# Antibody mutations against a MafI family immunity protein

The target is a MafI family immunity protein from Hymenobacter.

Target sequence: MRHRLKEWLGPDKSGVLVKQLLVEAERLGLPSRDTTIAQEYLDYAEWGLAFEHIVTQIFEYAISLTASFYEQVEVCAESMKMPPEAYSILLLLVKK

Starting antibody Fv, with the heavy chain (HC) and light chain (LC) each numbered sequentially: VH: EVQLVQSGAEVKKPGESLRISCKGSGYRFGYHNVEWVRQMPGKGLEWMGDIDVFDLKTNYSPSFQGHVTISADKSISTAYLQWSSLKASDTAMYYCARKKYILLRQFYYWGQGTLVTVSS VL: DIVMTQTPLSLPVTPGEPASISCKSSQSLYHEKKQLDGLTWYLQKPGQSPQLLIYWASNRVSGVPDRFSGSGSGTDFTLKISRVEAEDVGVYYCQNTKYGPRTFGQGTKLEIK

None of these binders has been made or tested, and all structures and binding effects are computed predictions.

## CDR-H3 and the neighbouring loops

The first design puts leucine in place of HC Tyr101 and valine in place of HC Ile102. The prediction flags a possible large affinity gain. The tyrosine lay against target Pro83, Glu85 and Ala86, hydrogen bonding to Glu85. The leucine instead meets target Thr56 and Glu60, while the valine only grazes Glu52 and Thr56.

The whole antibody shifts: HC Arg28 and Tyr31 leave target Glu46, and Tyr31 settles against target Ile37, with hydrogen bonds to Arg33 and Glu40. This new seating may explain the gain better than either side chain alone. Both mutations enter the running best.

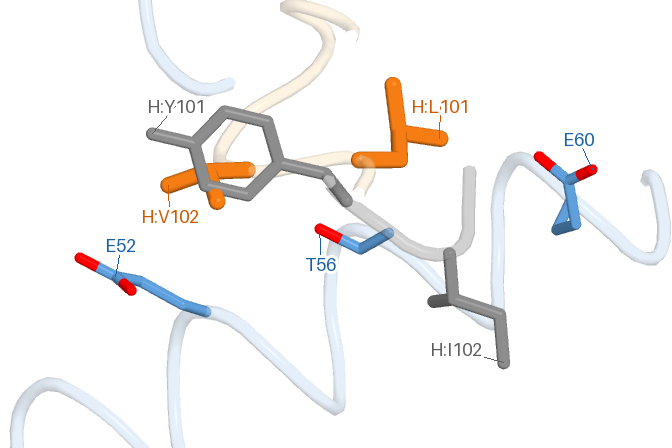
Leucine for HC Tyr101 and valine for HC Ile102 near target Glu52, Thr56 and Glu60, with the old binder laid onto the new pose (old side chains gray, new orange, target blue). The close-ups each come from a single predicted structure, whose polar contacts are dashed; the description keeps to bonds found in a majority of the models.

Next, glutamate replaces HC Asp55 and isoleucine replaces LC Leu36. Per the model, the pair probably boosts affinity. The aspartate had no stable contact, whereas the longer glutamate reaches target Arg33, a plausible partner for an acid. LC residue 36 rests on target Phe59 either way. The new contact is suggestive, but the two effects cannot be separated. Both mutations are kept.

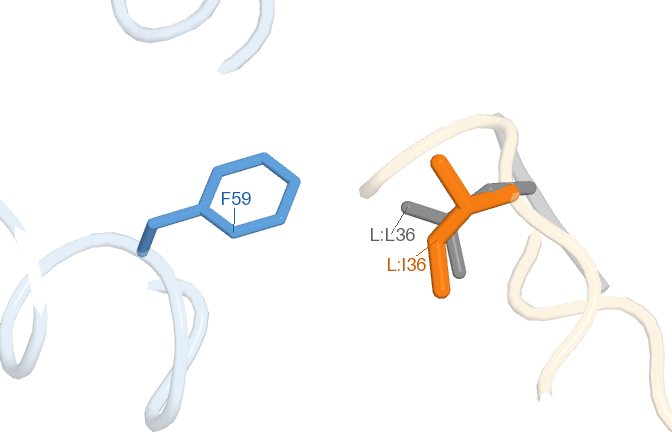
Isoleucine for LC Leu36, beside target Phe59.

## Side chains of CDR-L1, CDR-H1 and CDR-H2

With tyrosine in place of LC Lys33 and phenylalanine in place of LC Lys34, the variant is expected to bind far less tightly than the running best. Lys33 hydrogen bonded to target Ser64 and the Ala62 backbone, and Lys34 to the backbone of target Phe59 and Glu60. Flexible amines suit such exposed oxygens, and rigid rings may struggle to replace them. The variant has no reliable pose to confirm this, and the lysines stay.

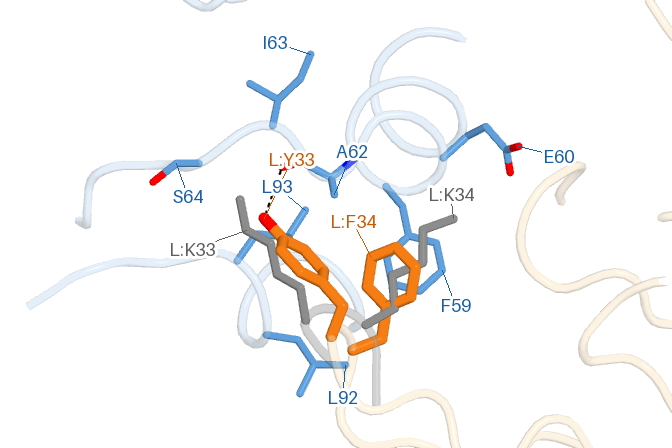
Tyrosine for LC Lys33 and phenylalanine for LC Lys34, near target Phe59, Glu60, Ala62 and Ser64.

Tryptophan in place of HC Tyr31, with glutamine in place of HC Asp52, draws a flag for a possible large loss of predicted affinity. Tyr31 fitted against target Ile37, Glu40 and Tyr41, and Asp52 formed a salt bridge with target Arg33. Added bulk, lost charge or both could be responsible, but the model cannot place this variant with confidence. Neither mutation is kept.

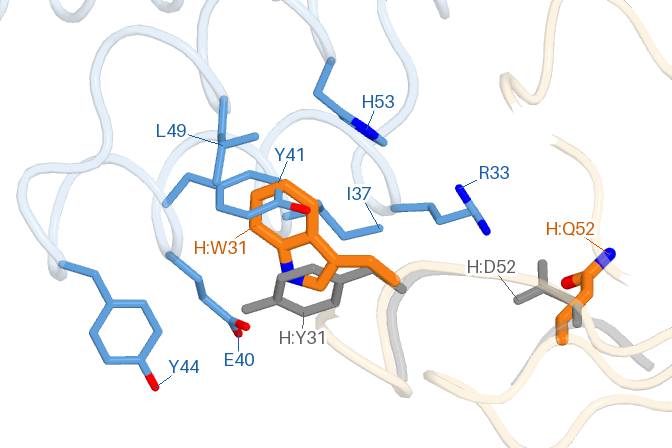
Tryptophan for HC Tyr31 and glutamine for HC Asp52, laid onto the earlier pose near target Arg33, Ile37, Glu40 and Tyr41.

Phenylalanine now replaces HC Tyr31, and isoleucine replaces HC Leu103. According to the model, affinity probably does not change. The ring keeps its packing but gives up the hydrogen bond to target Glu40. Residue 103 moves from target Phe51, Glu52 and Met82 toward Val55, Thr56 and Ile89, remaining on Ala86. The tyrosine hydroxyl may be dispensable, unless the two changes offset each other. The running best stands.

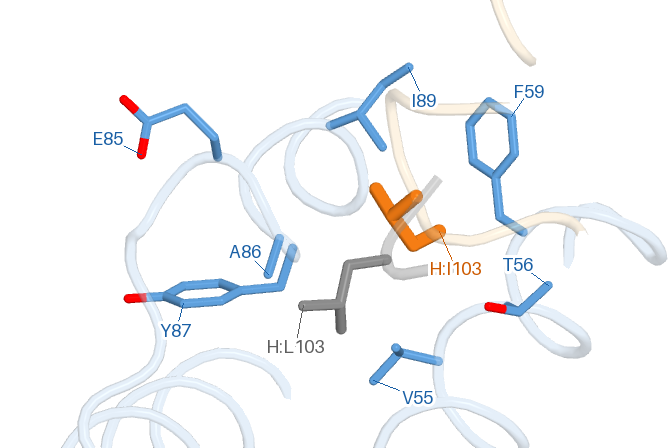
Isoleucine for HC Leu103, among target Val55, Thr56, Ala86 and Ile89.

## The tip of CDR-H3

Restoring isoleucine in place of HC Val102 should, by the prediction, give binding about as tight as the running best. Either residue just brushes target Glu52, so the extra carbon finds little to do. This points to Leu101 as the likelier source of the first gain. Valine stays.

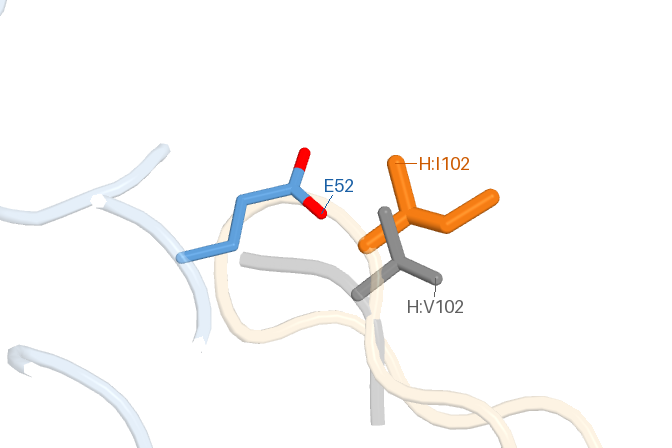
Isoleucine for HC Val102, beside target Glu52.

Proline in place of HC Leu104 is flagged for a possible gain in predicted affinity. The leucine lay on target Phe59 and Ile89, while the proline scarcely reaches Glu85, so direct contact does not explain the result. Proline restricts the backbone and may hold the loop in a useful shape: HC Leu101 gains packing against target Glu60. This design becomes the running best.

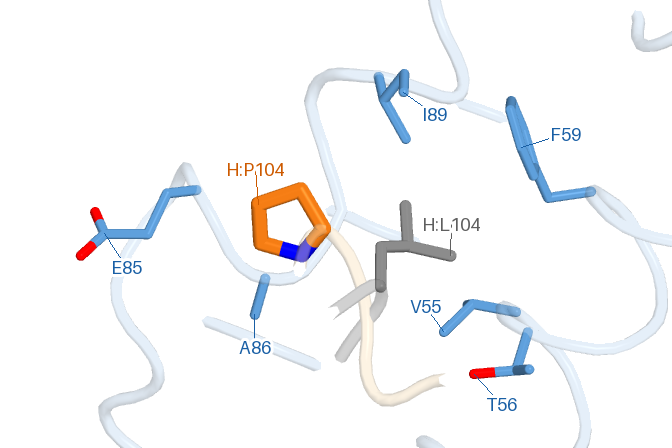
Proline for HC Leu104, near target Phe59, Glu85 and Ile89.

## The loops around CDR-H3

Per the model, methionine in place of HC Val34 probably leaves affinity unaltered. Neither side chain makes lasting contact with the target, and the mutation is not carried forward.

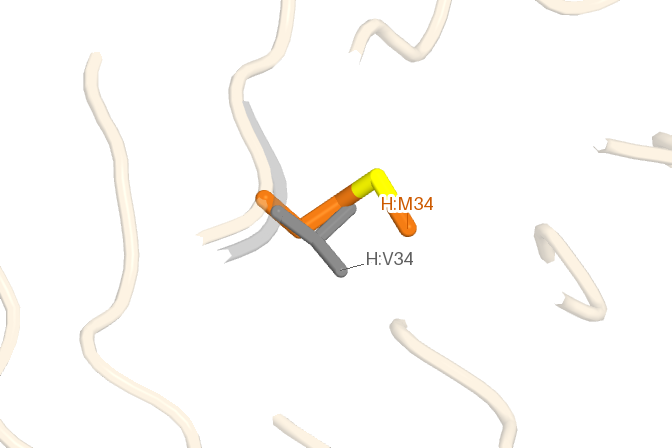
Methionine for HC Val34, with no target residue close enough to draw.

A design with leucine in place of HC Phe54 and glycine in place of LC Lys33 is expected to bind less tightly than the running best. Leucine keeps target Arg33 and Ile37 but loses Thr36, which the broader ring covered. Glycine gives up the lysine's hydrogen bonds to target Ala62 and Ser64 and only skims Leu92 and Leu93. The HC Leu101 backbone also loses its hydrogen bond to target Thr56. Either mutation could be costly, and both are dropped.

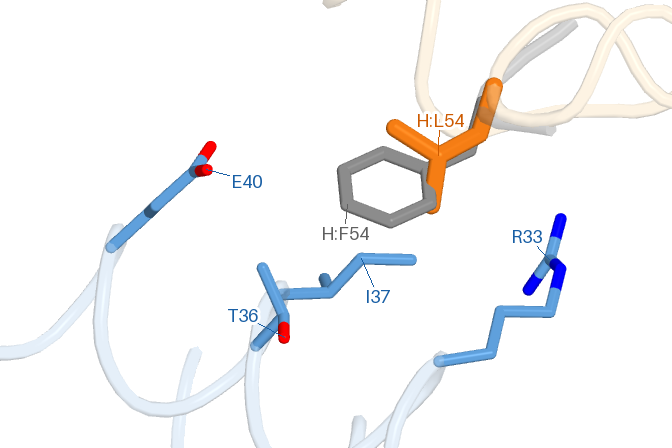
Leucine for HC Phe54, near target Arg33, Thr36 and Ile37.

For glutamate in place of HC His32, the prediction flags little or no affinity change. The histidine hardly touched target Tyr41, and the glutamate finds no steady partner. The HC Leu101 bond to target Thr56 disappears here too, suggesting that its loss alone matters little. Histidine remains.

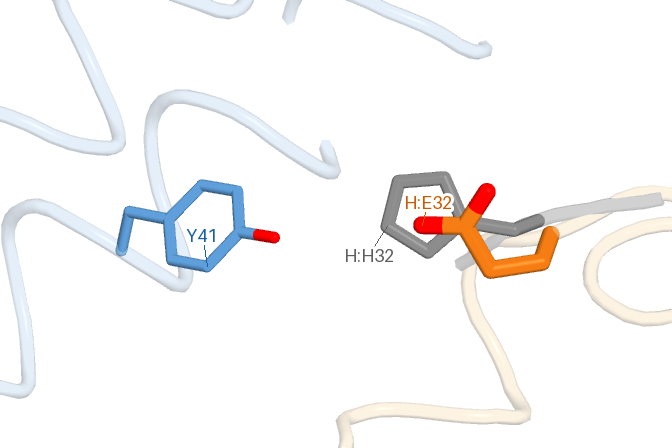
Glutamate for HC His32, near target Tyr41.

The model suggests that alanine in place of LC Val61 has no real effect on affinity. This CDR-L2 position holds no stable target contact with either residue, so valine is retained.

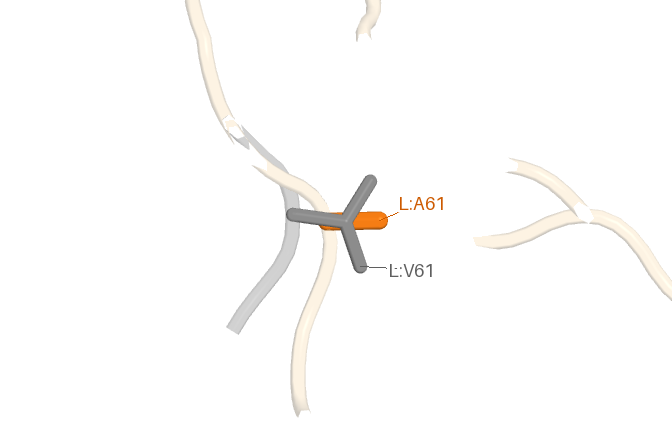
Alanine for LC Val61, with no target residue near enough to show.

## The central hydrophobic patch and its polar borders

With serine in place of HC Pro104, predicted binding should be weaker than for the running best. Serine itself packs against target Ile89, but HC Leu103 slides off target Thr56 and Phe59 toward Phe51, Glu52 and Ala86. HC Tyr31 also loses its backbone hydrogen bond to target Arg33. Both leucine and serine touch the target more than proline does yet fare worse, which supports a role in loop shape. Proline stays.

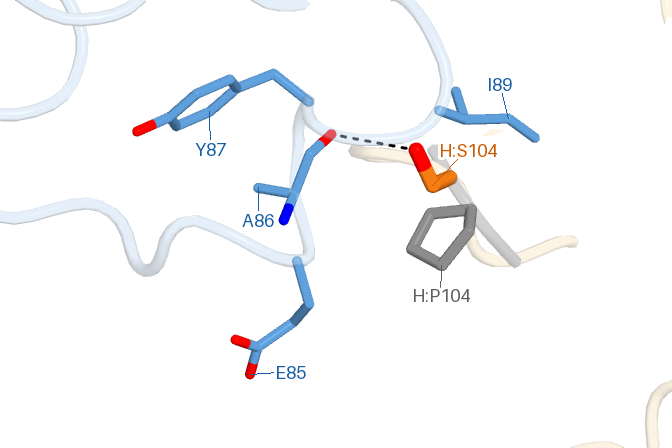
Serine for HC Pro104, near target Glu85, Ala86 and Ile89.

Glutamate in place of HC Asp52 is flagged as probably neutral for predicted affinity. The salt bridge to target Arg33 survives, although the HC Tyr31 backbone bond to that residue is lost. Charge seems to matter more here than exact length. Aspartate is kept.

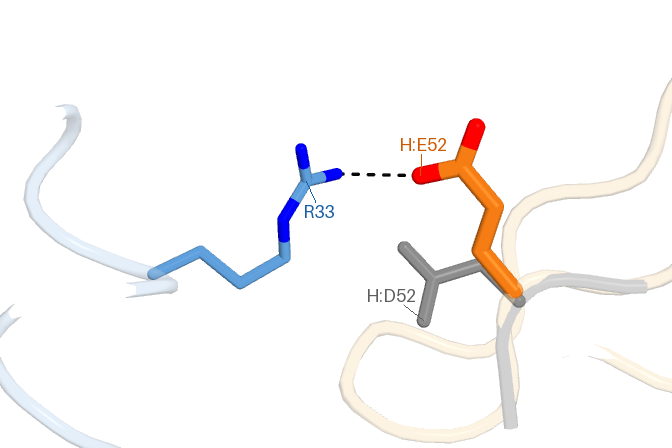
Glutamate for HC Asp52, beside target Arg33.

Per the model, arginine in place of HC Leu103 probably lowers affinity. Leucine nestled among target Val55, Thr56, Phe59, Ile89 and Leu90, and arginine holds only Ile89. HC Leu101 also loses its packing on target Glu60, and HC Tyr31 its bond to target Arg33. A charged group likely suits this greasy patch poorly, whereas isoleucine was tolerated in an earlier pair. The mutation is discarded.

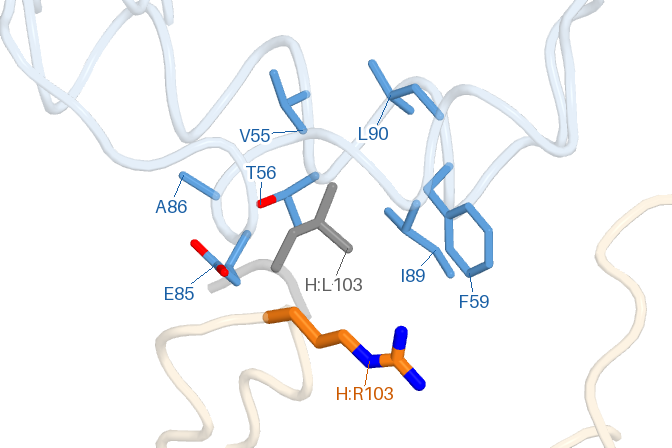
Arginine for HC Leu103, among target Val55, Thr56, Phe59, Ile89 and Leu90.

The variant with lysine in place of HC Leu101 is expected to bind about as well as the running best. It trades packing on target Thr56 and Glu60 for a salt bridge to Glu60, and the backbone bond to Thr56 passes to HC Leu103. The exchange appears roughly even, so this site seems to accept a charge that has a partner. Leucine remains.

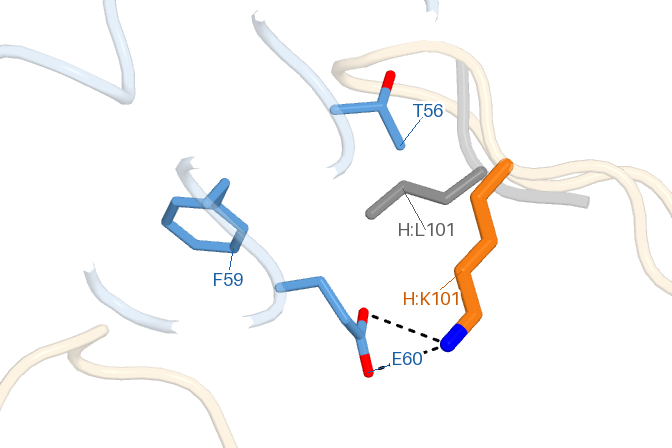
Lysine for HC Leu101, near target Thr56, Phe59 and Glu60.

Lysine in place of HC Arg28, with phenylalanine in place of LC Lys34, is flagged for a possible loss of predicted affinity. The arginine lay against target Tyr41 and Tyr44, while its replacement only grazes Tyr41. The phenylalanine adds packing on target Ile89 and Leu93 but forfeits the Glu60 salt bridge and the backbone hydrogen bonds to Phe59 and Glu60. LC Lys33 and Gln35 lose packing too. The added hydrophobic contact apparently fails to cover these losses, though neither mutation is isolated. Both are dropped.

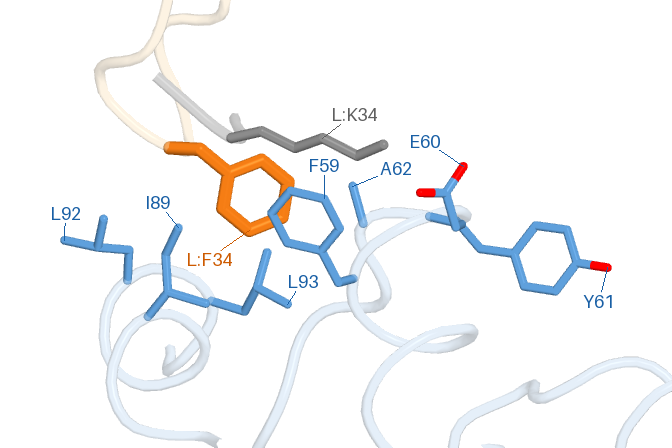
Phenylalanine for LC Lys34, near target Phe59, Glu60, Ala62, Ile89 and Leu93.

## The interface as a whole

The best design carries HC Glu55, Leu101, Val102 and Pro104 with LC Ile36. It has a confidently modelled interface and is predicted to bind far better than the starting antibody.

Final sequence: VH: EVQLVQSGAEVKKPGESLRISCKGSGYRFGYHNVEWVRQMPGKGLEWMGDIDVFELKTNYSPSFQGHVTISADKSISTAYLQWSSLKASDTAMYYCARKKLVLPRQFYYWGQGTLVTVSS VL: DIVMTQTPLSLPVTPGEPASISCKSSQSLYHEKKQIDGLTWYLQKPGQSPQLLIYWASNRVSGVPDRFSGSGSGTDFTLKISRVEAEDVGVYYCQNTKYGPRTFGQGTKLEIK

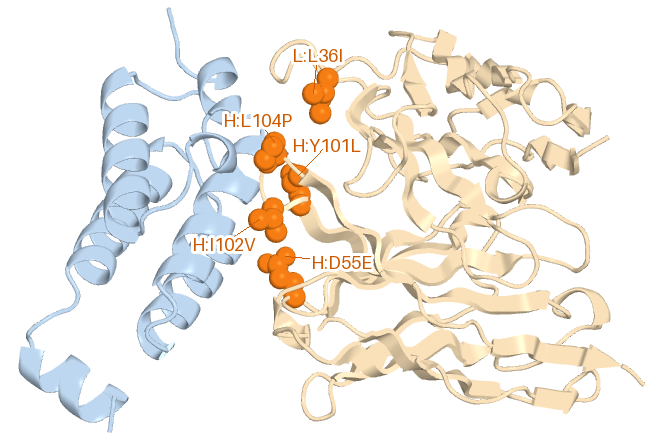
The final complex, with the target pale blue, the binder pale orange and side chains that differ from the start as orange spheres.

The predictions favor hydrophobic cover for the target patch around Val55, Phe59 and Ile89, supplied by HC Leu103, LC Ile36 and LC Trp56. Proline at HC 104 appears to keep CDR-H3 seated there, and HC 101 can meet target Glu60 with leucine or lysine.

Along the target helix from Arg33 to Tyr44, they favor an acid at HC 52, glutamate at HC 55, tyrosine or phenylalanine at HC 31, and retaining HC Phe54 and Arg28. Around target Phe59 to Ser64, they favor the hydrogen-bonding LC Lys33 and Lys34. Several of these preferences rest on paired mutations.

The predictions disfavor arginine at HC 103, giving up the proline, replacing the LC lysines with rings, and combining extra bulk at HC 31 with lost charge at HC 52. The mutations tried at HC 32, HC 34, HC 102 and LC 61 offer little on their own.